The antibody Fv in this case covers a compact, proline-rich surface on an ArsR-family DNA-binding transcriptional regulator from Rhodobacterales: an exposed loop, the helix ends flanking it, and the start of a neighboring helix. All structures and binding outcomes here are computed predictions, not assay results.

Target: MENSYTDLDPVFRSLADPTRRAVVQRLGRGDATISELAEPFPISLPTFLKHIASLEAAGLIETIKVGRVRTCSLRPETLGAAERWFEAQRELWRGRYARLDDLLEDMQTKEDRRT

Starting Fv: VH: DVQLQESGPSLVKPSQTLSLTCSVTGDSIANYGWSWIRKFPGNRLEYMGYVNLDGDSGYNPSLKSRISITRDTSKNQYYLDLNSVTTEDTATYYCANGGLQYWGQGTLVTVSA VL: DIVLTQSPATLSVTPGNSVSLSCRASQSILDGLHWYQQKSHESPRLLIKAASERYSGIPSRFSGSGSGTDFTLSINSVETEDFGMYFCQQKYSEIFTFGGGTKLEIK

Co-folded model of the target and the binder:
Amino acid sequence: MENSYTDLDPVFRSLADPTRRAVVQRLGRGDATISELAEPFPISLPTFLKHIASLEAAGLIETIKVGRVRTCSLRPETLGAAERWFEAQRELWRGRYARLDDLLEDMQTKEDRRT
Amino acid sequence: DVQLQESGPSLVKPSQTLSLTCSVTGDSIANYGWSWIRKFPGNRLEYMGYVNLDGDSGYNPSLKSRISITRDTSKNQYYLDLNSVTTEDTATYYCANGGLQYWGQGTLVTVSA
Amino acid sequence: DIVLTQSPATLSVTPGNSVSLSCRASQSILDGLHWYQQKSHESPRLLIKAASERYSGIPSRFSGSGSGTDFTLSINSVETEDFGMYFCQQKYSEIFTFGGGTKLEIK
């Protein structure tokens, strides 16, 4: 529950990169080493490590060293915070539609009673 | 099962442009990076360059004034164009994924009058 | 430019014996080194990634070690299908480079 304080800025900033999104998507299917995560990209090791550092700093992943190899894991609770923010926006929008429908229905009911 | 296959001419005349296509099946090229490599007679390998998943390209400095690597995600293909070829460009050309783990079969291109 | 120097250029070995192939980088590349095998008329085949991580499906007689500037590919009990060219490749600079190769041949 770290970052439950809803600091979403680093999450959105980190996910605004297609390489970092692809890494997160891959980790959704299971843990992976740095070298496995880098497989799809023609990116130098130092540049790829900066991507990993950005994701880790945003709390989206964690890394642990097993022997000589660093293994990355997704921290799904961090994505959950962003998901809850989007869900909250959709619920606000649904509420506006429901109030507009009620208003239109009320206006039509009053018009029908006058006649 | 991602598969890569090179296609293009096997013979190109000096001063012309060498154009090769890599056709990828089994996944979308938009999600990954892709590379071109060549092997000269004498077994020397040269990394030529790449196109990344965001469409940006990077090139070996020895080739940068002559090389272009592009992609067409709607055809699931990426391309090599090498301008102003000489006989020194005779090589087997390979396409590969960005990390060079999956390679095509290779295509020999001879530059000769 | 990161130059990879492979030695020896040619290594003759009797099957069953063990060998070590060297790759030296002109500057530190951390563990950003891959090893490839290429047999005649075949595409290169990834053996070892990140200096020491055996790629999927590669026999356990292949192992890699080293970091920084000095890297070694070891083949324990060489088999007849192991003969061919071996290349190291760095993934540290923006543009990757390959070593000159070591030819492994039957003694």
């Amino acid at each position: 529950m770290e970052n439950s304080y809803t600091d979403l800025d680093p999450v959105f900033r980190s996910l605004a990169d297609p390489t970092r999104r692809a890494v997160v998507q891959r980790l959704g299917r299971g843990d992976a080493t740095i070298s496995e995560l880098a497989e799809p990209f023609p990116i130098s090791l130092p540049t790829f490590l900066k991507h990993i550092a950005s994701l880790e700093a945003a709390g989206l992943i964690e890394t642990i060293k097993v022997g000589r190899v660093r293994t990355c894991s997704l921290r799904p609770e961090t994505l959950g915070a962003a998901e809850r923010w989007f869900e909250a926006q959709r619920e606000l929008w649904r509420g506006r539609y429901a109030r507009l429908d009620d208003l239109l229905e009320d206006m039509q009911t009053k018009e029908d009673r006058r006649t | 099962d991602v598969q890569l296959q090179e296609s293009g001419p096997s013979l190109v005349k000096p001063s012309q442009t060498l154009s090769l296509t890599c056709s990828v099946t089994g996944d979308s090229i938009a999600n990954y990076g892709w590379s071109w490599i060549r092997k000269f007679p004498g077994n020397r390998l040269e990394y030529m360059g790449y196109v990344n998943l965001d469409g940006d390209s990077g090139y070996n400095p020895s080739l940068k004034s002559r090389i272009s690597i592009t992609r067409d995600t709607s055809k699931n293909q990426y391309y090599l164009d090498l301008n102003s070829v000489t006989t020194e460009d005779t090589a087997t050309y390979y396409c590969a994924n960005g990390g060079l783990q999956y390679w095509g079969q290779g295509t020999l291109v001879t530059v000769s009058a | 430019d990161i130059v990879l120097t492979q030695s020896p250029a040619t290594l003759s070995v009797t099957p069953g014996n063990s060998v070590s192939l060297s790759c030296r980088a002109s500057q530190s590349i951390l563990d950003g080194l891959h090893w490839y095998q290429q047999k005649s008329h075949e595409s290169p085949r990834l053996l070892i990634k990140a200096a020491s991580e055996r790629y999927s499906g590669i026999p356990s007689r292949f192992s890699g070690s080293g970091s920084g500037t000095d890297f070694t590919l070891s083949i324990n009990s060489v088999e007849t299908e192991d003969f061919g060219m071996y290349f190291c490749q760095q993934k540290y600079s923006e543009i990757f480079t390959f070593g000159g190769g070591t030819k492994l041949e039957i003694k």

Heavy- and light-chain residues carry H: and L:, numbered sequentially along each chain; target residues have no prefix. The heavy chain meets P18 and the stretch from E39 to P42, while the light chain spans S35 to P46, with a salt bridge from L:K49 to E39. Each variant is compared with the reference, the best design so far, initially the starting Fv.

H:Y50I+L:I29P+L:D31L is predicted to bind far worse. In the reference, H:Y50 rests against P42, and the two light-chain residues graze L45. The variant cannot be placed reliably on the target; losing an aromatic partner for proline or distorting CDR-L1 could be responsible.

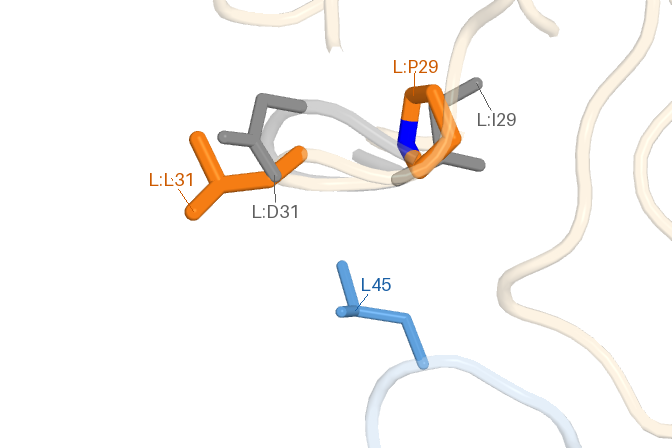
L:D31L and L:I29P near L45, overlaid on the reference pose, with old side chains gray, new ones orange and target residues blue. Dashes in these pictures mark polar contacts in a single prediction; a bond that most other predictions lack is treated as absent in the text.

With L:L30E+L:Y92K+L:F96L, predicted binding is much weaker. The original residues cover L45, P46 and the P42–I43 pair, respectively. No dependable complex emerges, plausibly because two charges and a smaller side chain serve this nonpolar patch poorly.

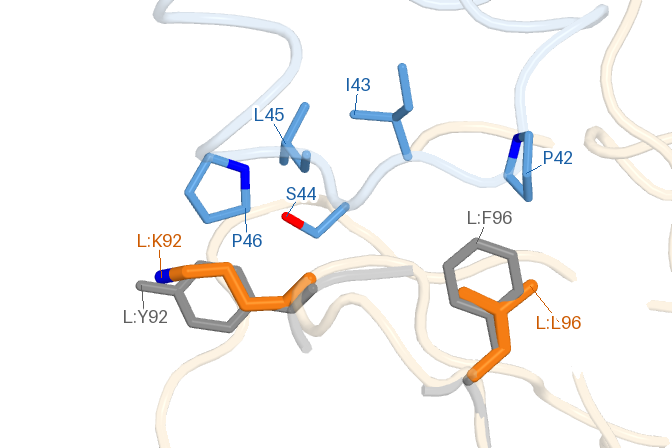
L:Y92K and L:F96L overlaid on the reference pose beside P42 through P46.

H:L53Y is expected to hurt greatly. The leucine in CDR-H2 nestles against P18 and F41, whereas tyrosine leaves the binding mode uncertain. Its long, rigid ring may not fit there.

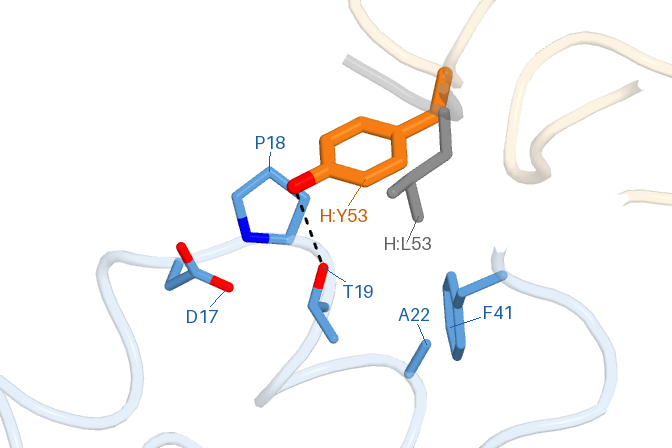
H:L53Y with P18, T19 and F41.

H:V51G+H:G99F is predicted to impair binding severely. H:V51 has no lasting target contact, but H:G99 in CDR-H3 forms a main-chain hydrogen bond with E39. The model settles on no clear arrangement: phenylalanine may obstruct that close approach, or removing valine may loosen CDR-H2.

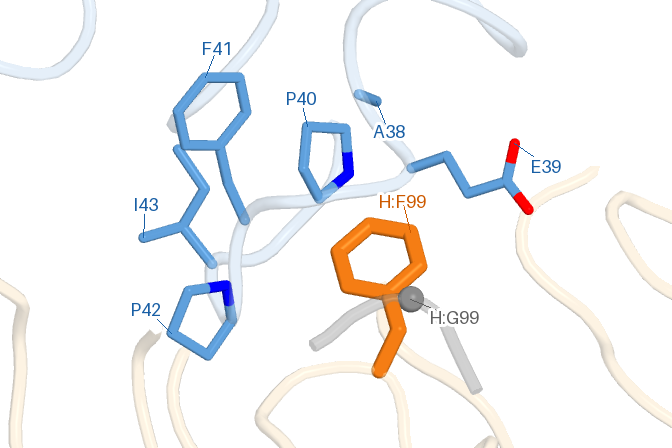
H:G99F beside target residues A38 through I43.

Predicted binding is also far weaker for H:G98L. This glycine skims E39 through P42, and leucine yields no trustworthy complex. A light contact need not mean spare room, and the target loop probably passes too close for a large side chain.

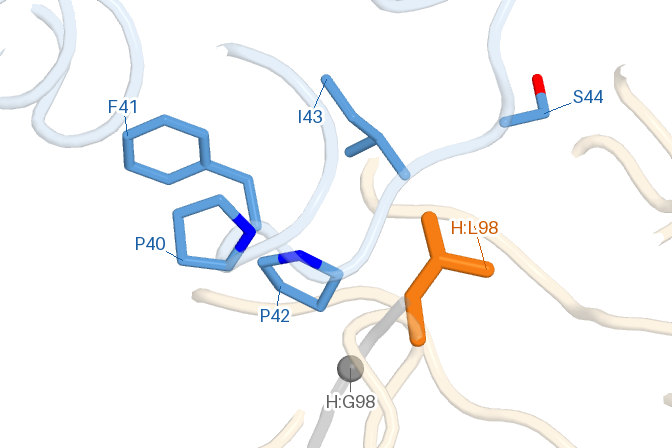
H:G98L with P40, F41 and P42.

H:G33E is predicted to bind much worse. The CDR-H1 glycine hydrogen-bonds to P40, backbone to backbone. With glutamate the Fv's position becomes unclear, suggesting that added bulk and charge disrupt this pairing.

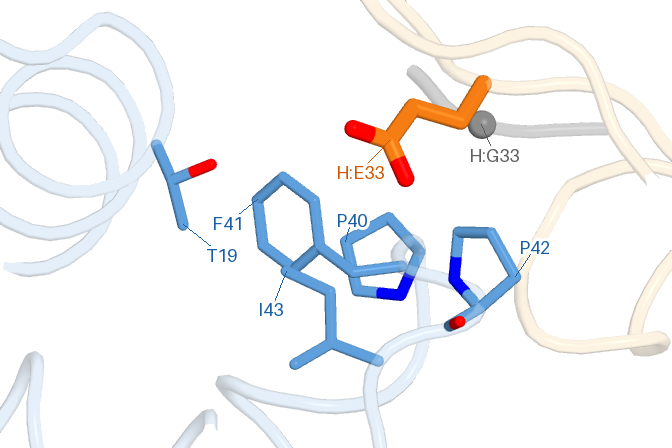
H:G33E near P40, F41 and P42.

H:Y50L+H:L53F+L:D31F is expected to hurt substantially. It removes the ring against P42 and introduces rings near P18 and F41 and beside L45. No reliable geometry results, and the three effects cannot be separated.

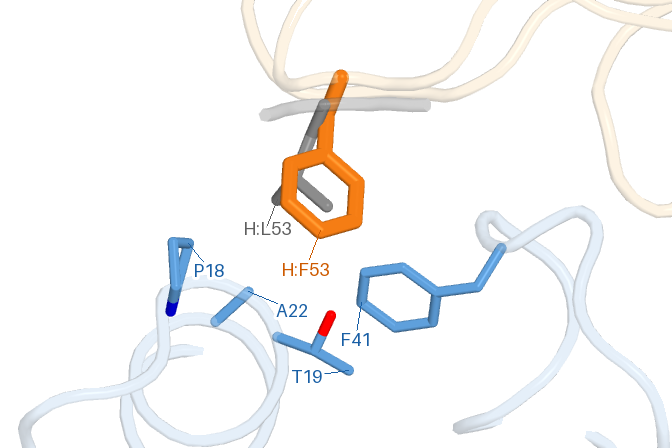
H:L53F with P18, T19, A22 and F41.

For H:V51E+H:L53H+L:L30I, predicted binding is again much weaker. The leucines that met P18, F41 and L45 are replaced, and a valine without steady target contact becomes charged. The complex is unresolved; another ring at H:53 is one possible cause.

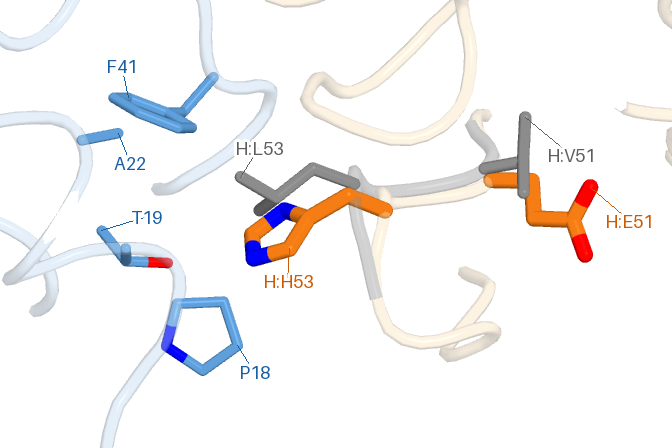
H:L53H and H:V51E, shown with P18, T19 and F41.

L:K91R is predicted to improve binding and becomes the reference. The CDR-L3 lysine hydrogen-bonds to the backbone of A38, while its own main chain bonds to that of L45. Arginine keeps both interactions, lies against A38, and also reaches the backbones of F41 and I43. Its broad guanidinium group appears well suited to donating hydrogen bonds to several carbonyls around the loop.

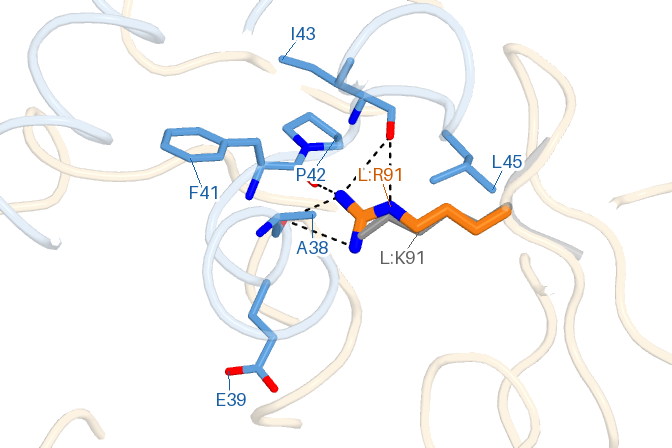
L:K91R with A38, F41, I43 and L45.

H:Y50L+L:G32W+L:E53S is predicted to bind far worse. Besides losing the tyrosine at P42, it puts tryptophan where glycine brushed L45 and shortens the CDR-L2 glutamate that hydrogen-bonds to T33 and S35 and touches V69. Placement is uncertain, and crowding or lost contacts could each contribute.

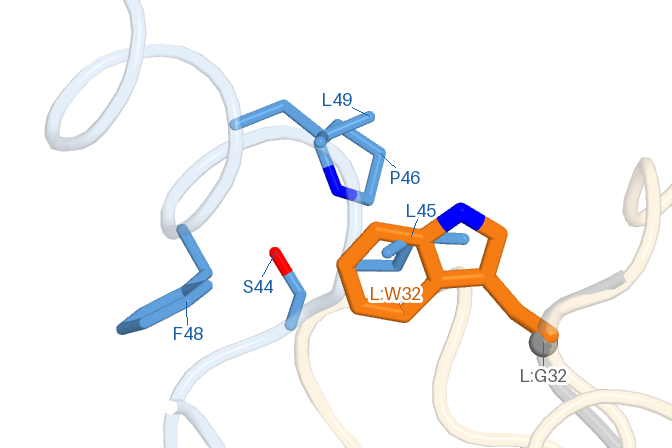
L:G32W overlaid on the reference pose near L45, F48 and L49.

With H:L53N+H:D54E, predicted binding is stronger, and both mutations are carried forward. Asparagine retains contact with F41 and gains a hydrogen bond to T19. The longer glutamate leans on P18, which aspartate only grazed, though it approaches the like-charged D17. H:Y32 gains contact with F41 as H:N52 loses P42. The gains apparently outweigh the costs, but neither mutation can be credited alone.

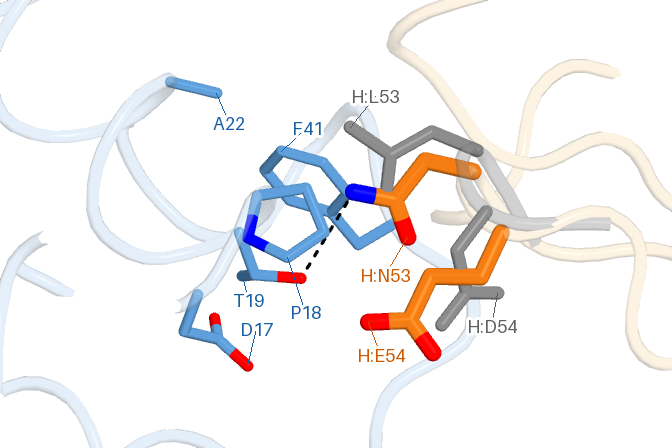
H:L53N and H:D54E with D17, P18, T19 and F41.

H:N97L+L:Y92T is expected to hurt considerably. In CDR-H3, a hydrogen bond to the E39 backbone gives way to nonpolar contact with P40. Threonine still meets P46, with less surface to offer than tyrosine. L:F96 picks up I43, but L:L30 loses L45. The lost hydrogen bond and the lost ring are both plausible causes.

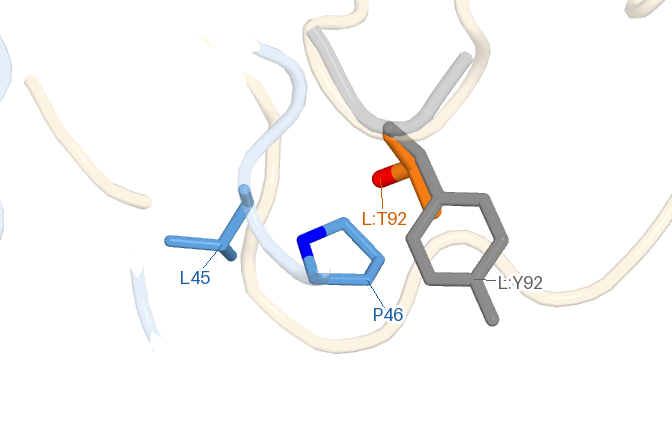
L:Y92T beside L45 and P46.

H:Y50R+L:S52D+L:F96L is predicted to impair binding sharply. Both aromatic partners of P42 disappear, while the serine had no consistent target contact. No convincing complex forms in the model, perhaps because the proline loses its aromatic enclosure.

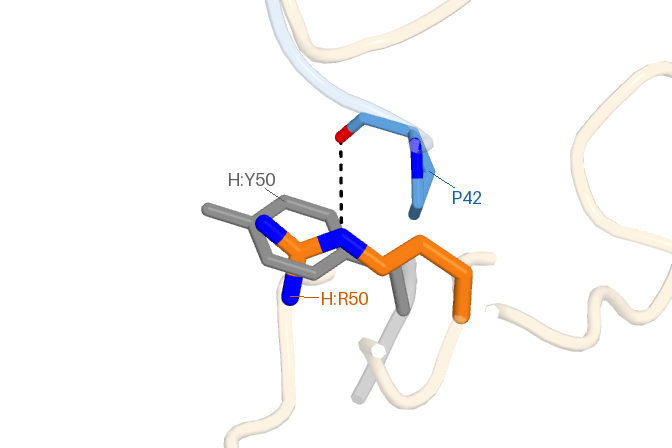
H:Y50R with P42.

Predicted binding is far weaker for L:G32L+L:E53P+L:F96G. These mutations add bulk beside L45, remove the side chain bonding to T33 and S35, and strip a ring from P42. The binding mode is left undefined, and any of the three might account for it.

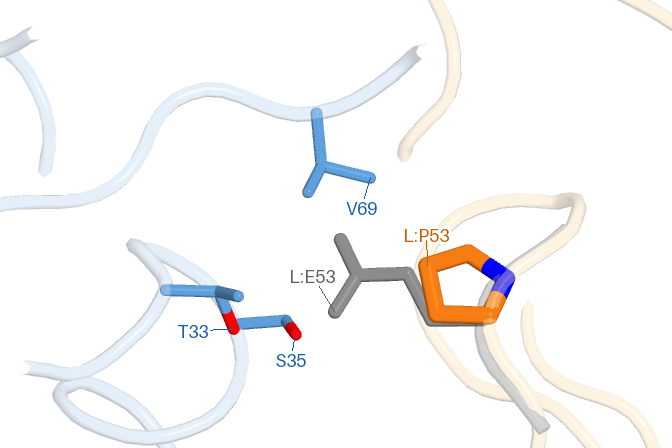
L:E53P overlaid on the reference pose with T33, S35 and V69.

H:N31M leaves predicted binding essentially unchanged, and the reference stays. The CDR-H1 asparagine only brushes F41; methionine reaches A22 and Q25, while H:N53 shifts from F41 to P18. Extra contact at this rim brings no evident benefit.

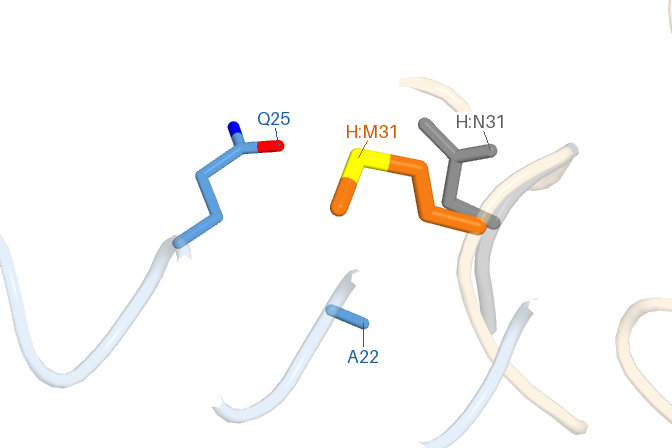
H:N31M with A22 and Q25.

H:N31P+L:G32A+L:Y55H is predicted to bind better and becomes the reference. Alanine's methyl group settles against L45, which L:L30 relinquishes. Proline lightly touches A22 and F41, and histidine, like the tyrosine before it, only grazes E39. Elsewhere, H:G99 gains a main-chain hydrogen bond with F41, H:N53 moves from F41 to P18, and L:E53 nears the like-charged E36. A closer fit to the loop may explain the gain, with each mutation's share unknown.

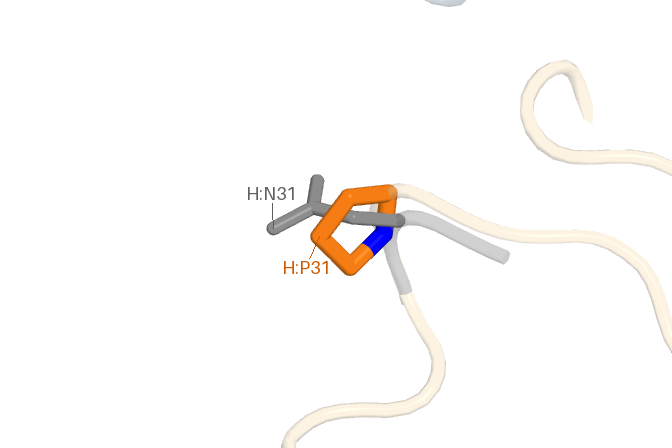
H:N31P, with no target residue near enough to be drawn.

H:G99D is expected to hurt markedly. Aspartate keeps the main-chain bond to E39 and presses against that residue, but the bond to F41 is gone. H:N97 also loses its hydrogen bond to E39, and L:K49 its close packing there. An acidic side chain beside the target's glutamate probably disturbs the site through both bulk and repulsion.

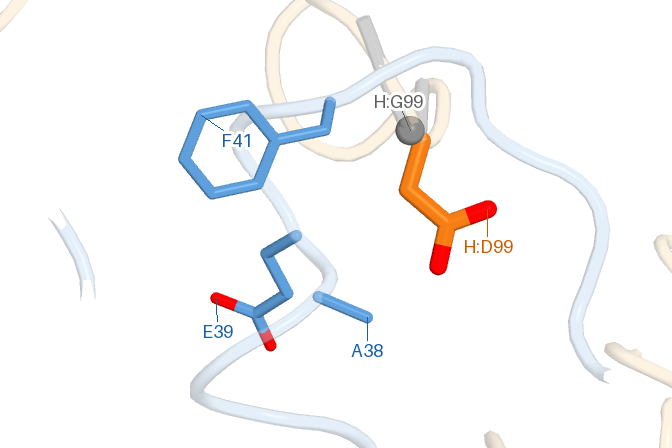
H:G99D with A38, E39 and F41.

L:D31V is predicted to bind about as well as the reference, which is retained. Aspartate and valine both merely skim L45, so the change from charged to nonpolar seems to matter little here.

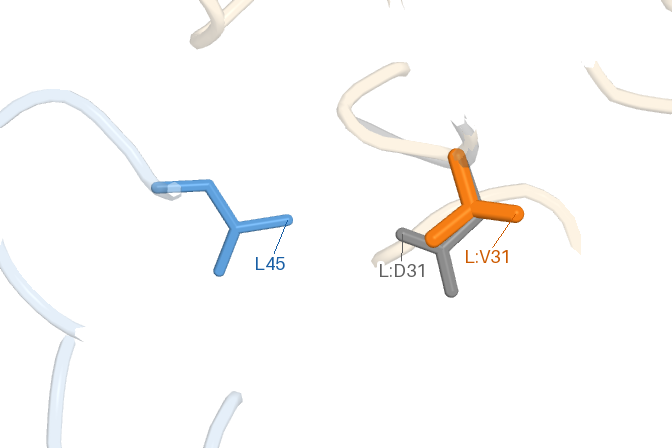
L:D31V beside L45.

The best design overall combines H:N31P+H:L53N+H:D54E+L:G32A+L:Y55H+L:K91R. It is predicted to bind far better than the starting Fv, with a confidently modelled interface.

Final Fv: VH: DVQLQESGPSLVKPSQTLSLTCSVTGDSIAPYGWSWIRKFPGNRLEYMGYVNNEGDSGYNPSLKSRISITRDTSKNQYYLDLNSVTTEDTATYYCANGGLQYWGQGTLVTVSA VL: DIVLTQSPATLSVTPGNSVSLSCRASQSILDALHWYQQKSHESPRLLIKAASERHSGIPSRFSGSGSGTDFTLSINSVETEDFGMYFCQQRYSEIFTFGGGTKLEIK

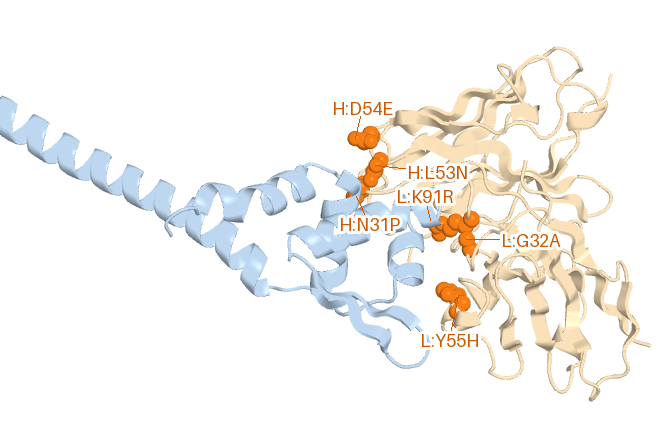
The final complex, with the target pale blue, the binder pale orange and side chains that differ from the start as orange spheres.

For this target, the predictions favor a binder that hydrogen-bonds to the exposed backbone from A38 to L45. Arginine at L:91 is the one individually demonstrated predicted gain. Glycines at H:33, H:98 and H:99 appear to allow the necessary close approach, and asparagine at H:97 adds a bond to the E39 backbone. The E39 side chain is met by L:K49 and H:Q101, neither of which was varied.

Around this polar core, the favored design keeps aromatic rings against the prolines: H:Y32 at P40, H:Y50 and L:F96 at P42, and L:Y92 at P46, although the last three were replaced only alongside other mutations. At the edges it has a small alanine at L:32 for L45, glutamate at L:53 for T33 and S35, and asparagine and glutamate at H:53 and H:54 for T19 and P18. H:31 and L:31 show some tolerance. The predictions argue against bulk or charge at the heavy-chain contact glycines, rings at H:53, and loss of the aromatic cover over the prolines.